Interviewer: An isoleucine on a helix of our target, a cell wall-binding protein from Gammaproteobacteria, meets both the framework and CDR3 of a nanobody.

The target is: MKTYAFATLIASIFLLSGCTGEPSEQDIYTAMNKVVEQTNAIVKSIAGKDVPKDALRELKSVKKHDCVKVSDKSYKCNVTAIVDNEKRTAAVTLVKTDDGWQVVDK

The starting nanobody is: EVQLVESGGRLVRTGGSLRLSCAASGFTSNIYIMGWFRQAPGKEREVVAAILTSNGRTWHADSVKGRFTISRDNAKNTVYLQMNSLKPEDTAVYYCAALVLRKNTLHAKLYWGQGTQVTVSS

Folding the sequences together gives this model.
């Protein structure tokens, strides 16, 4: 009985962590990669089927540092990203939508 | 913002040559690709040629390959379209376009010039 109570408390702590509302590192990667894919779609529409590979962009990784709440469904997060083999640290703003997190163009 | 100004379009004879220019101004350091498009009456706008600003690699539509050449000058904010062996089917409004990487290098936006008319007479 006490063993089940302890396991229930662990699950409760896990659920509280999931209720923080801010985007996870994976959420930030997914949102940023959507933008990279949109850019690549434009490049492909310009260059057709023979687009040079070096004209396409690649998001290799994202490291989440911290996020600050901006509004009810919006967070500003400091991240380090590797884009096109270049490491950059910057703030990105994300908004939660029905289709997941989206990067705001600002 | 990026602003694009085309120039050089005019009436030329079949077999003639013409050079178009496109000057970019504004936040030009973030231009990723510049290119030329054209739209003939009653047709969809189509790519003619484009250039990648980072390394100067170019590509051309099959319909103009060997006749048209895109290039960029030393200032890096002006692109040209050298048009040789012109044919009546090259008659169109030619548009300069620039694909600009926005804040944080993630978002991109495609900017268009106002266009320059090229007319190739028989």
């Amino acid at each position: 009985m006490k063993t089940y109570a302890f396991a229930t408390l662990i699950a409760s702590i896990f659920l509280l962590s999931g209720c923080t509302g801010e985007p996870s590192e994976q959420d930030i990667y997914t949102a940023m990669n959507k933008v990279v894919e949109q850019t690549n779609a434009i490049v492909k529409s310009i260059a057709g089927k023979d687009v040079p590979k070096d004209a396409l962009r690649e998001l290799k990784s994202v490291k989440k540092h911290d996020c600050v709440k901006v509004s009810d469904k919006s967070y500003k997060c400091n991240v380090t990203a590797i884009v096109d083999n270049e490491k950059r640290t910057a703030a990105v703003t994300l908004v939660k939508t029905d289709d997941g997190w989206q990067v705001v163009d600002k | 913002e990026v602003q694009l100004v085309e120039s050089g379009g005019r009436l030329v004879r079949t077999g003639g040559s013409l050079r178009l220019s496109c000057a970019a101004s504004g936040f030009t350091s973030n231009i990723y690709i510049m290119g030329w498009f054209r739209q003939a009456p009653g047709k969809e706008r189509e790519v003619v040629a484009a250039i990648l600003t980072s390394n100067g690699r170019t590509w051309h539509a099959d319909s103009v390959k060997g006749r048209f050449t895109i290039s960029r000058d030393n200032a890096k904010n002006t692109v040209y379209l050298q048009m040789n062996s012109l044919k009546p089917e090259d008659t169109a409004v030619y548009y300069c376009a620039a694909l600009v990487l926005r804040k944080n290098t993630l978002h991109a936006k495609l900017y268009w010039g106002q266009g320059t008319q090229v007319t190739v007479s028989s």

Designer: That is target Ile46, numbering sequentially along each chain. All mutations are in the binder. The structures and outcomes we discuss are computed predictions, plausible but untested by experiment.

Interviewer: We begin with asparagine in place of Arg102, glycine in place of Asn104 and tryptophan in place of His107. What happens?

Designer: Arg102 forms a salt bridge with target Asp105, Asn104 grazes target Ala91 and Val92, and His107 rests against target Val35, Val103 and Asp105. The variant is predicted to bind far worse. It has no reliable pose, and no single mutation can be blamed.

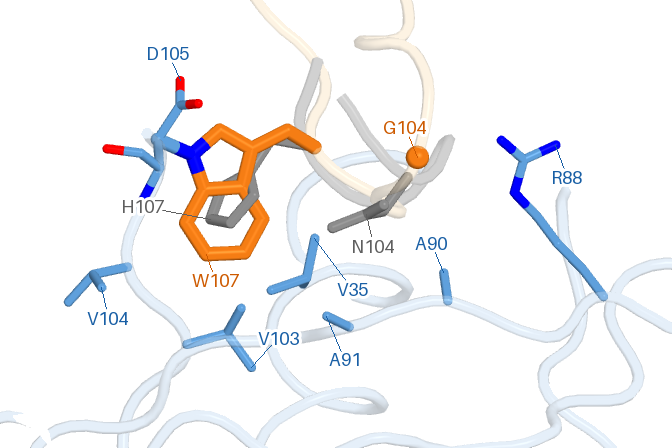
Tryptophan in place of His107 and glycine in place of Asn104 near target Val35, Ala91 and Asp105, with old side chains gray, new ones orange and target residues blue. Only one of the repeated predictions is pictured each time, with dashes for its possible hydrogen bonds; the text counts only contacts that most of the models share.

Interviewer: And tryptophan in place of His107 alone, against those same target residues?

Designer: That is a poorer predicted binder. The larger ring keeps histidine's partners and adds target Val104, so the contacts don't explain the loss.

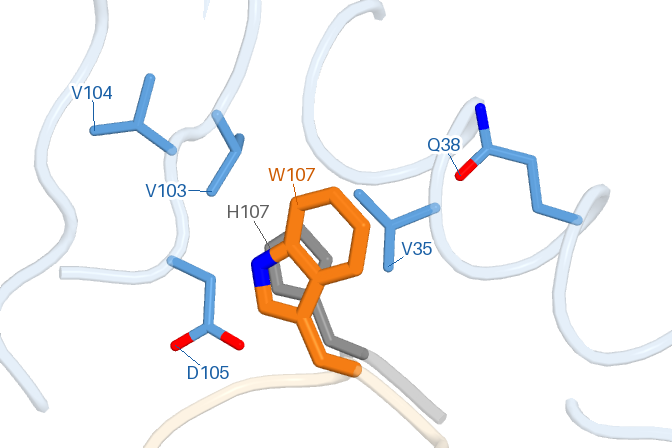
Tryptophan in place of His107, beside target Val35, Val103, Val104 and Asp105.

Interviewer: What about lysine in place of Leu99, valine in place of Leu101 and serine in place of Arg102?

Designer: Leu99 lies against target Ile42 and Ile46, Leu101 meets target Arg57, and Arg102 pairs with target Asp105. This design is predicted to bind much worse, and its placement is uncertain. Putting charge against isoleucines and removing a salt bridge could both be costly.

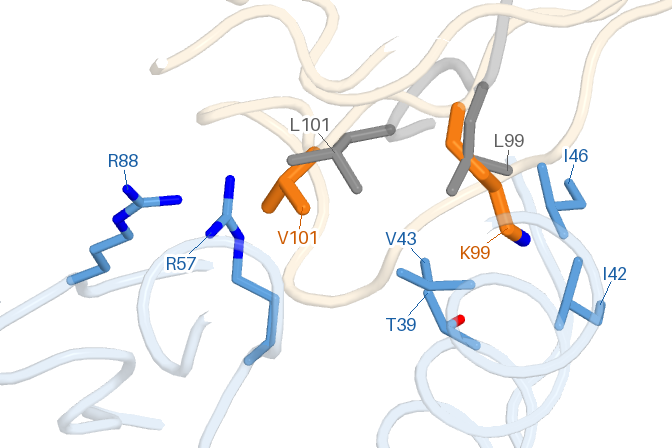
Lysine in place of Leu99 and valine in place of Leu101, near target Ile42, Ile46 and Arg57.

Interviewer: How does glycine in place of Asn104 fare by itself?

Designer: The asparagine only brushes target Ala91 and Val92, yet the result is a far poorer predicted binder. No dependable pose emerges. Perhaps asparagine helps shape CDR3 in this design.

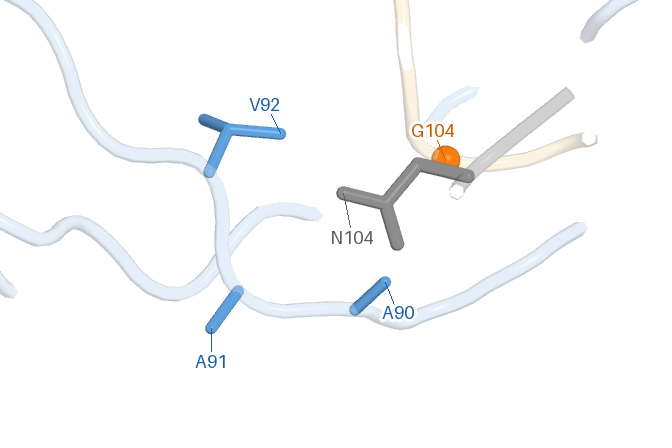
Glycine in place of Asn104, overlaid on the earlier pose near target Ala90, Ala91 and Val92.

Interviewer: Next come alanine in place of binder Arg57, threonine in place of Trp59 and methionine in place of His107.

Designer: That arginine touches target Pro52 and pairs with target Asp54, Trp59 covers target Ala47 and Pro52, and His107 meets target Val35, Val103 and Asp105. The combination is predicted to bind far worse. Without a trustworthy pose, I can only suspect that too much packing disappears at once.

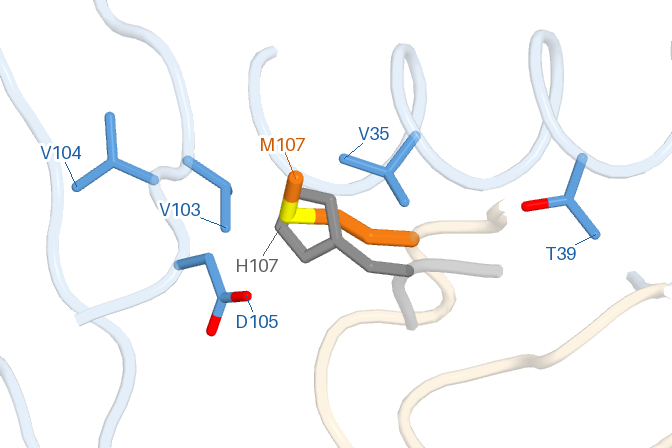
Methionine in place of His107, near target Val35, Val103 and Asp105.

Interviewer: What does asparagine in place of Leu110 do?

Designer: Leu110 just reaches target Ile46, and the mutation makes a poorer predicted binder. Asparagine skims target Ile42 and Ile46, while binder Tyr32 gains contact with target Val43. A polar amide probably suits this greasy edge less well.

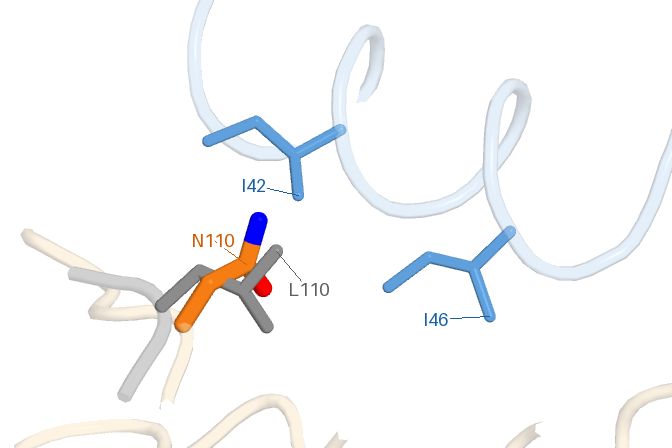
Asparagine in place of Leu110, beside target Ile42 and Ile46.

Interviewer: Suppose we have tryptophan in place of Asn55, phenylalanine in place of Trp59 and phenylalanine in place of Ala108.

Designer: Asn55 hydrogen-bonds to target Asp54, Trp59 covers target Ala47 and Pro52, and Ala108 sits against target Thr39. The variant is predicted to bind much worse and cannot be placed reliably. Crowding or the missing hydrogen bond might contribute.

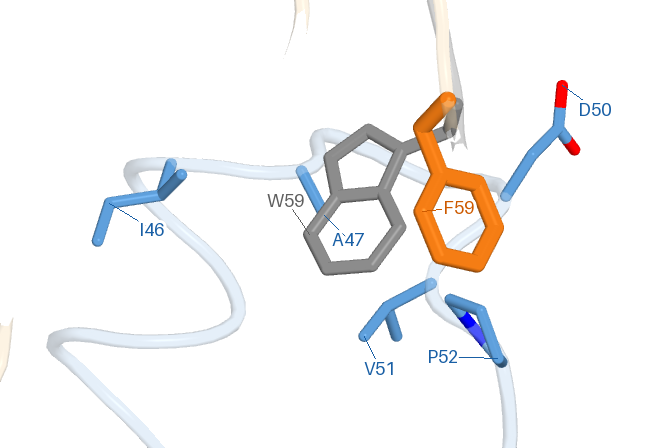
Phenylalanine in place of Trp59, overlaid on the earlier pose near target Ala47 and Pro52.

Interviewer: And phenylalanine in place of Leu99, which contacts target Ile42 and Ile46?

Designer: A far poorer predicted binder results, with no settled pose. Taken with the earlier lysine variant, this suggests that the spot needs leucine's shape as well as its hydrophobicity.

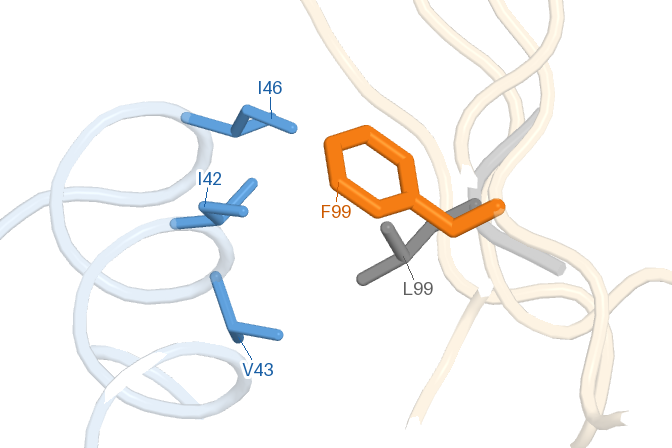
Phenylalanine in place of Leu99, near target Ile42, Val43 and Ile46.

Interviewer: What about valine in place of Leu106?

Designer: Leu106 nestles against target Met32, Val35 and Val83, and its backbone hydrogen-bonds to target Thr39. With valine the design is predicted to bind better and becomes the current lead. Valine trades target Val83 for Val36 and adds a backbone hydrogen bond to target Arg57. The shorter side chain may let the loop settle closer.

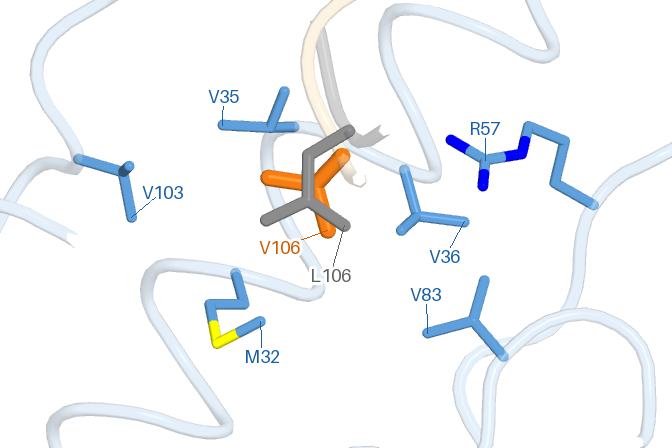
Valine in place of Leu106, among target Met32, Val35, Val36 and Arg57.

Interviewer: With Val106 carried forward, how does tryptophan in place of His107 fare?

Designer: Histidine still touches target Val35, Val103 and Asp105. The variant is predicted to bind far worse than the current lead. Its pose is too uncertain to offer an explanation.

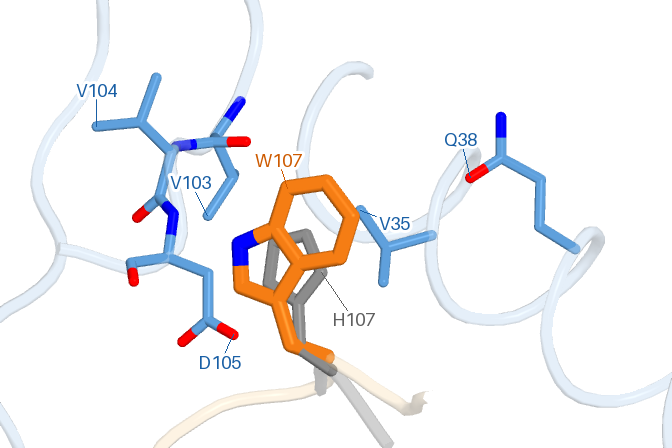
Tryptophan in place of His107, near target Val35, Gln38, Val103 and Asp105.

Interviewer: And glycine in place of Asn104 on this lead?

Designer: Here Asn104 hydrogen-bonds to the backbone of target Val104. Glycine gives a much poorer predicted binder. It merely grazes target Arg88, and although binder Ile33 gains target Ile46, contacts elsewhere with target Ala47, Asp54 and Ala55 are lost. Removing the hydrogen bond may unsettle the interface.

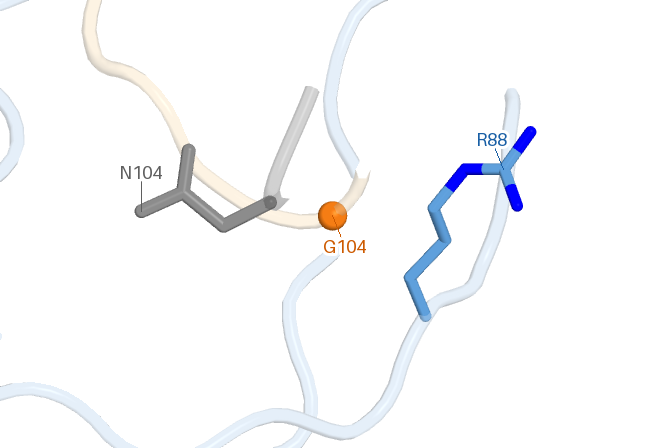
Glycine in place of Asn104 near target Arg88, with the old binder overlaid on the new pose.

Interviewer: The next round combines tyrosine in place of binder Arg57, glycine in place of Asn104 and tryptophan in place of His107.

Designer: The arginine contacts target Pro52 and Asp54, and the other two have the partners just described. This combination is predicted to bind better, so all three mutations enter the current lead.

The pose shifts. Tyr57 lies against target Val51 and Pro52, and Gly104 skims target Glu86 and Arg88. Trp107 keeps histidine's partners, adds target Val104 and hydrogen-bonds through its backbone to target Arg57. Binder Ala50 gains target Ile46, while the salt bridge to target Asp54 disappears. The shift may accommodate two mutations that hurt separately, but tyrosine never appears alone, so it cannot take the credit.

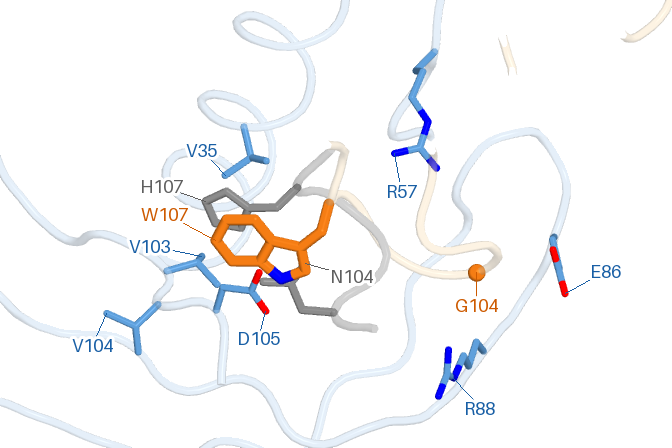
Tryptophan in place of His107 and glycine in place of Asn104, near target Val35, Arg57, Arg88 and Val104.

Interviewer: What follows from histidine in place of Tyr32?

Designer: Tyr32 hydrogen-bonds to the backbone of target Ala55. Histidine makes a better predicted binder and joins the current lead. It keeps that bond and also presses against the alanine, so the smaller ring may fit more snugly.

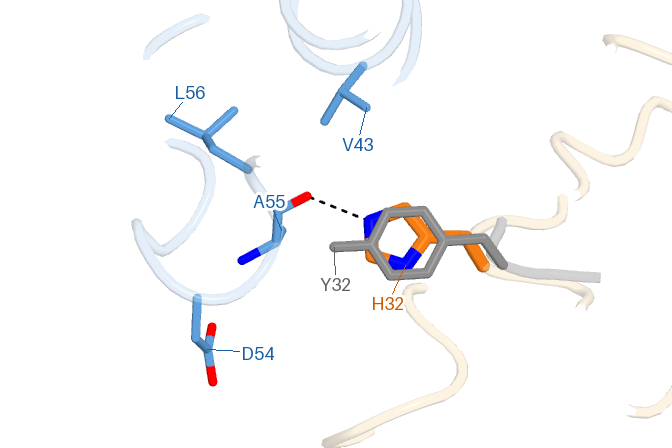
Histidine in place of Tyr32, beside target Asp54, Ala55 and Leu56.

Interviewer: How about aspartate in place of Gly104, which lightly touches target Glu86 and Arg88?

Designer: That design is predicted to bind far worse. Aspartate forms a salt bridge with target Lys106, but binder Arg102 also ends up near that lysine. Repulsion, or the loss of glycine's backbone freedom, may outweigh the new pairing.

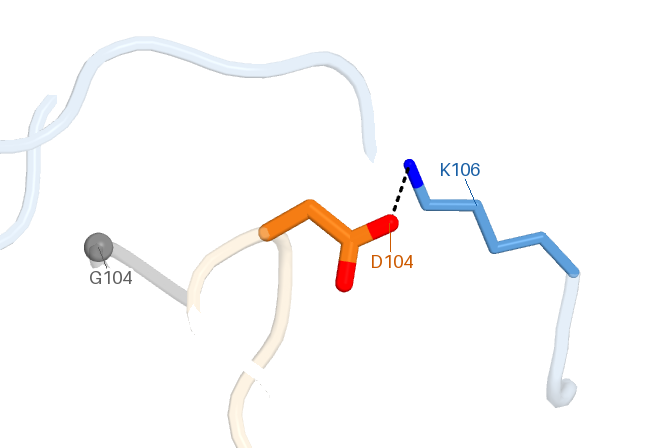
Aspartate in place of Gly104 near target Lys106, with the old binder overlaid on the new pose.

Interviewer: Now take leucine in place of Ile33, arginine in place of Tyr57 and tyrosine in place of Gly104.

Designer: Ile33 contacts target Val43, Tyr57 covers target Val51 and Pro52, and Gly104 borders target Glu86 and Arg88. Together the mutations give a far poorer predicted binder. Leucine adds target Ile46, arginine keeps only target Pro52, and tyrosine finds no steady partner. Binder Trp107 loses its bond to target Arg57, suggesting a disturbed CDR3.

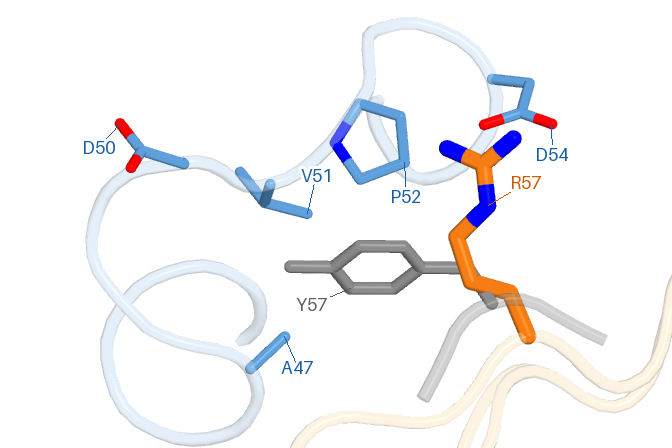
Arginine in place of Tyr57, near target Val51, Pro52 and Asp54.

Interviewer: And valine in place of Ile33, phenylalanine in place of Tyr57 and glutamine in place of Lys103?

Designer: Ile33 and Tyr57 start with those same partners, and Lys103 brushes target Glu86 and Arg88. The variant is predicted to bind worse. Valine adds target Ile46, phenylalanine keeps tyrosine's contacts, and glutamine hydrogen-bonds to target Glu86 and, through its backbone, to target Arg88. These contacts leave the decline unexplained.

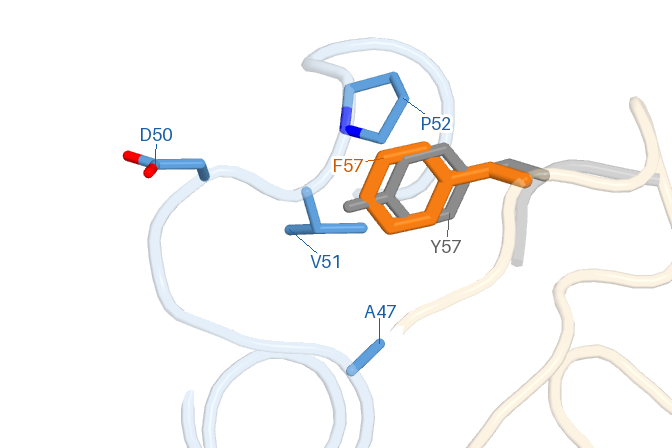
Phenylalanine in place of Tyr57, beside target Val51 and Pro52.

Interviewer: What about phenylalanine in place of Gly104, at the fringe of target Glu86 and Arg88?

Designer: It yields a much poorer predicted binder. The ring leans on target Arg88, and binder Arg102 gains a backbone hydrogen bond to target Arg57. As with aspartate, new contacts may not repay the loss of a loop shape that glycine allows.

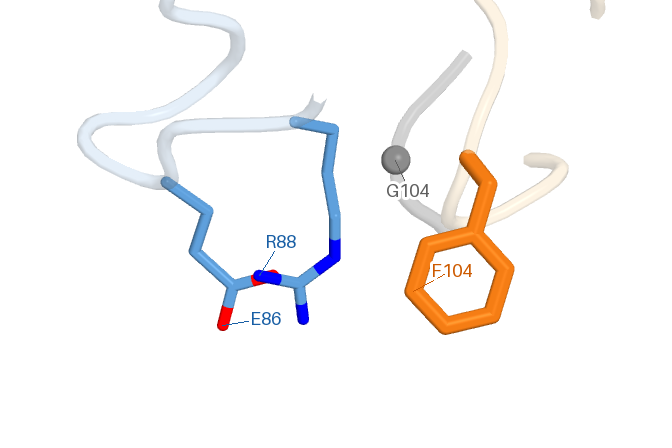
Phenylalanine in place of Gly104, near target Glu86 and Arg88.

Interviewer: And serine in place of Lys103, which grazes that same target pair?

Designer: It is predicted to bind about equally well, so the current lead stays. Serine touches both just as lightly, suggesting that this side chain contributes little.

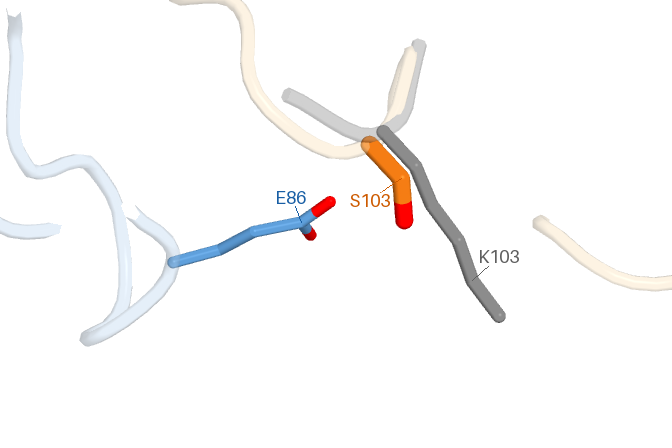
Serine in place of Lys103, near target Glu86.

Interviewer: Which design comes out best overall?

Designer: The one with histidine in place of Tyr32, tyrosine in place of Arg57, glycine in place of Asn104, valine in place of Leu106 and tryptophan in place of His107. It is predicted to bind far better than the start, with a confidently modelled interface.

Its sequence is: EVQLVESGGRLVRTGGSLRLSCAASGFTSNIHIMGWFRQAPGKEREVVAAILTSNGYTWHADSVKGRFTISRDNAKNTVYLQMNSLKPEDTAVYYCAALVLRKGTVWAKLYWGQGTQVTVSS

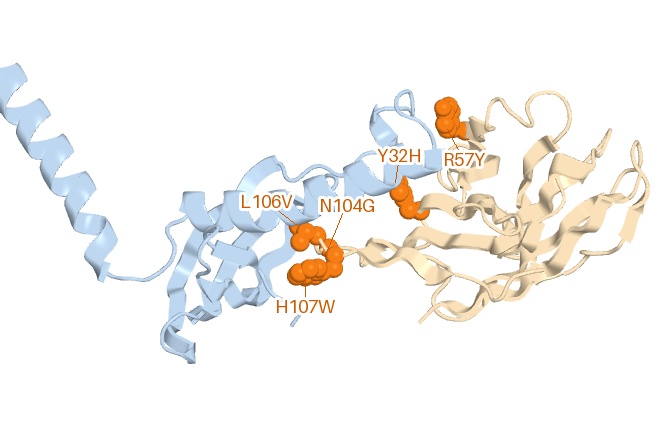
The final complex, with the target pale blue, the binder pale orange and side chains that differ from the start as orange spheres.

Interviewer: So what does this target want from a binder?

Designer: The predictions favor hydrophobic cover for target Ile42, Val43, Ile46 and Ala47, supplied by binder Ile33, Phe37, Val47, Ala50, Trp59 and Leu99. Nearby, they favor a small hydrogen-bonding ring, His32, at target Ala55, and the best design lays aromatic Tyr57 over target Val51 and Pro52.

In CDR3, compact Val106 fits target Met32, Val35 and Val36, Arg102 pairs with target Asp105, and the backbone of binder residues 105 to 107 hydrogen-bonds to target Arg57. Trp107 and Gly104 are favored only when they arrive together with Tyr57.

The predictions discourage phenylalanine at binder position 99, polar asparagine at 110, and charged or aromatic replacements for Gly104 once the pose has shifted. They favor judging each mutation in its surroundings, since extra contacts often accompany a poorer predicted binder.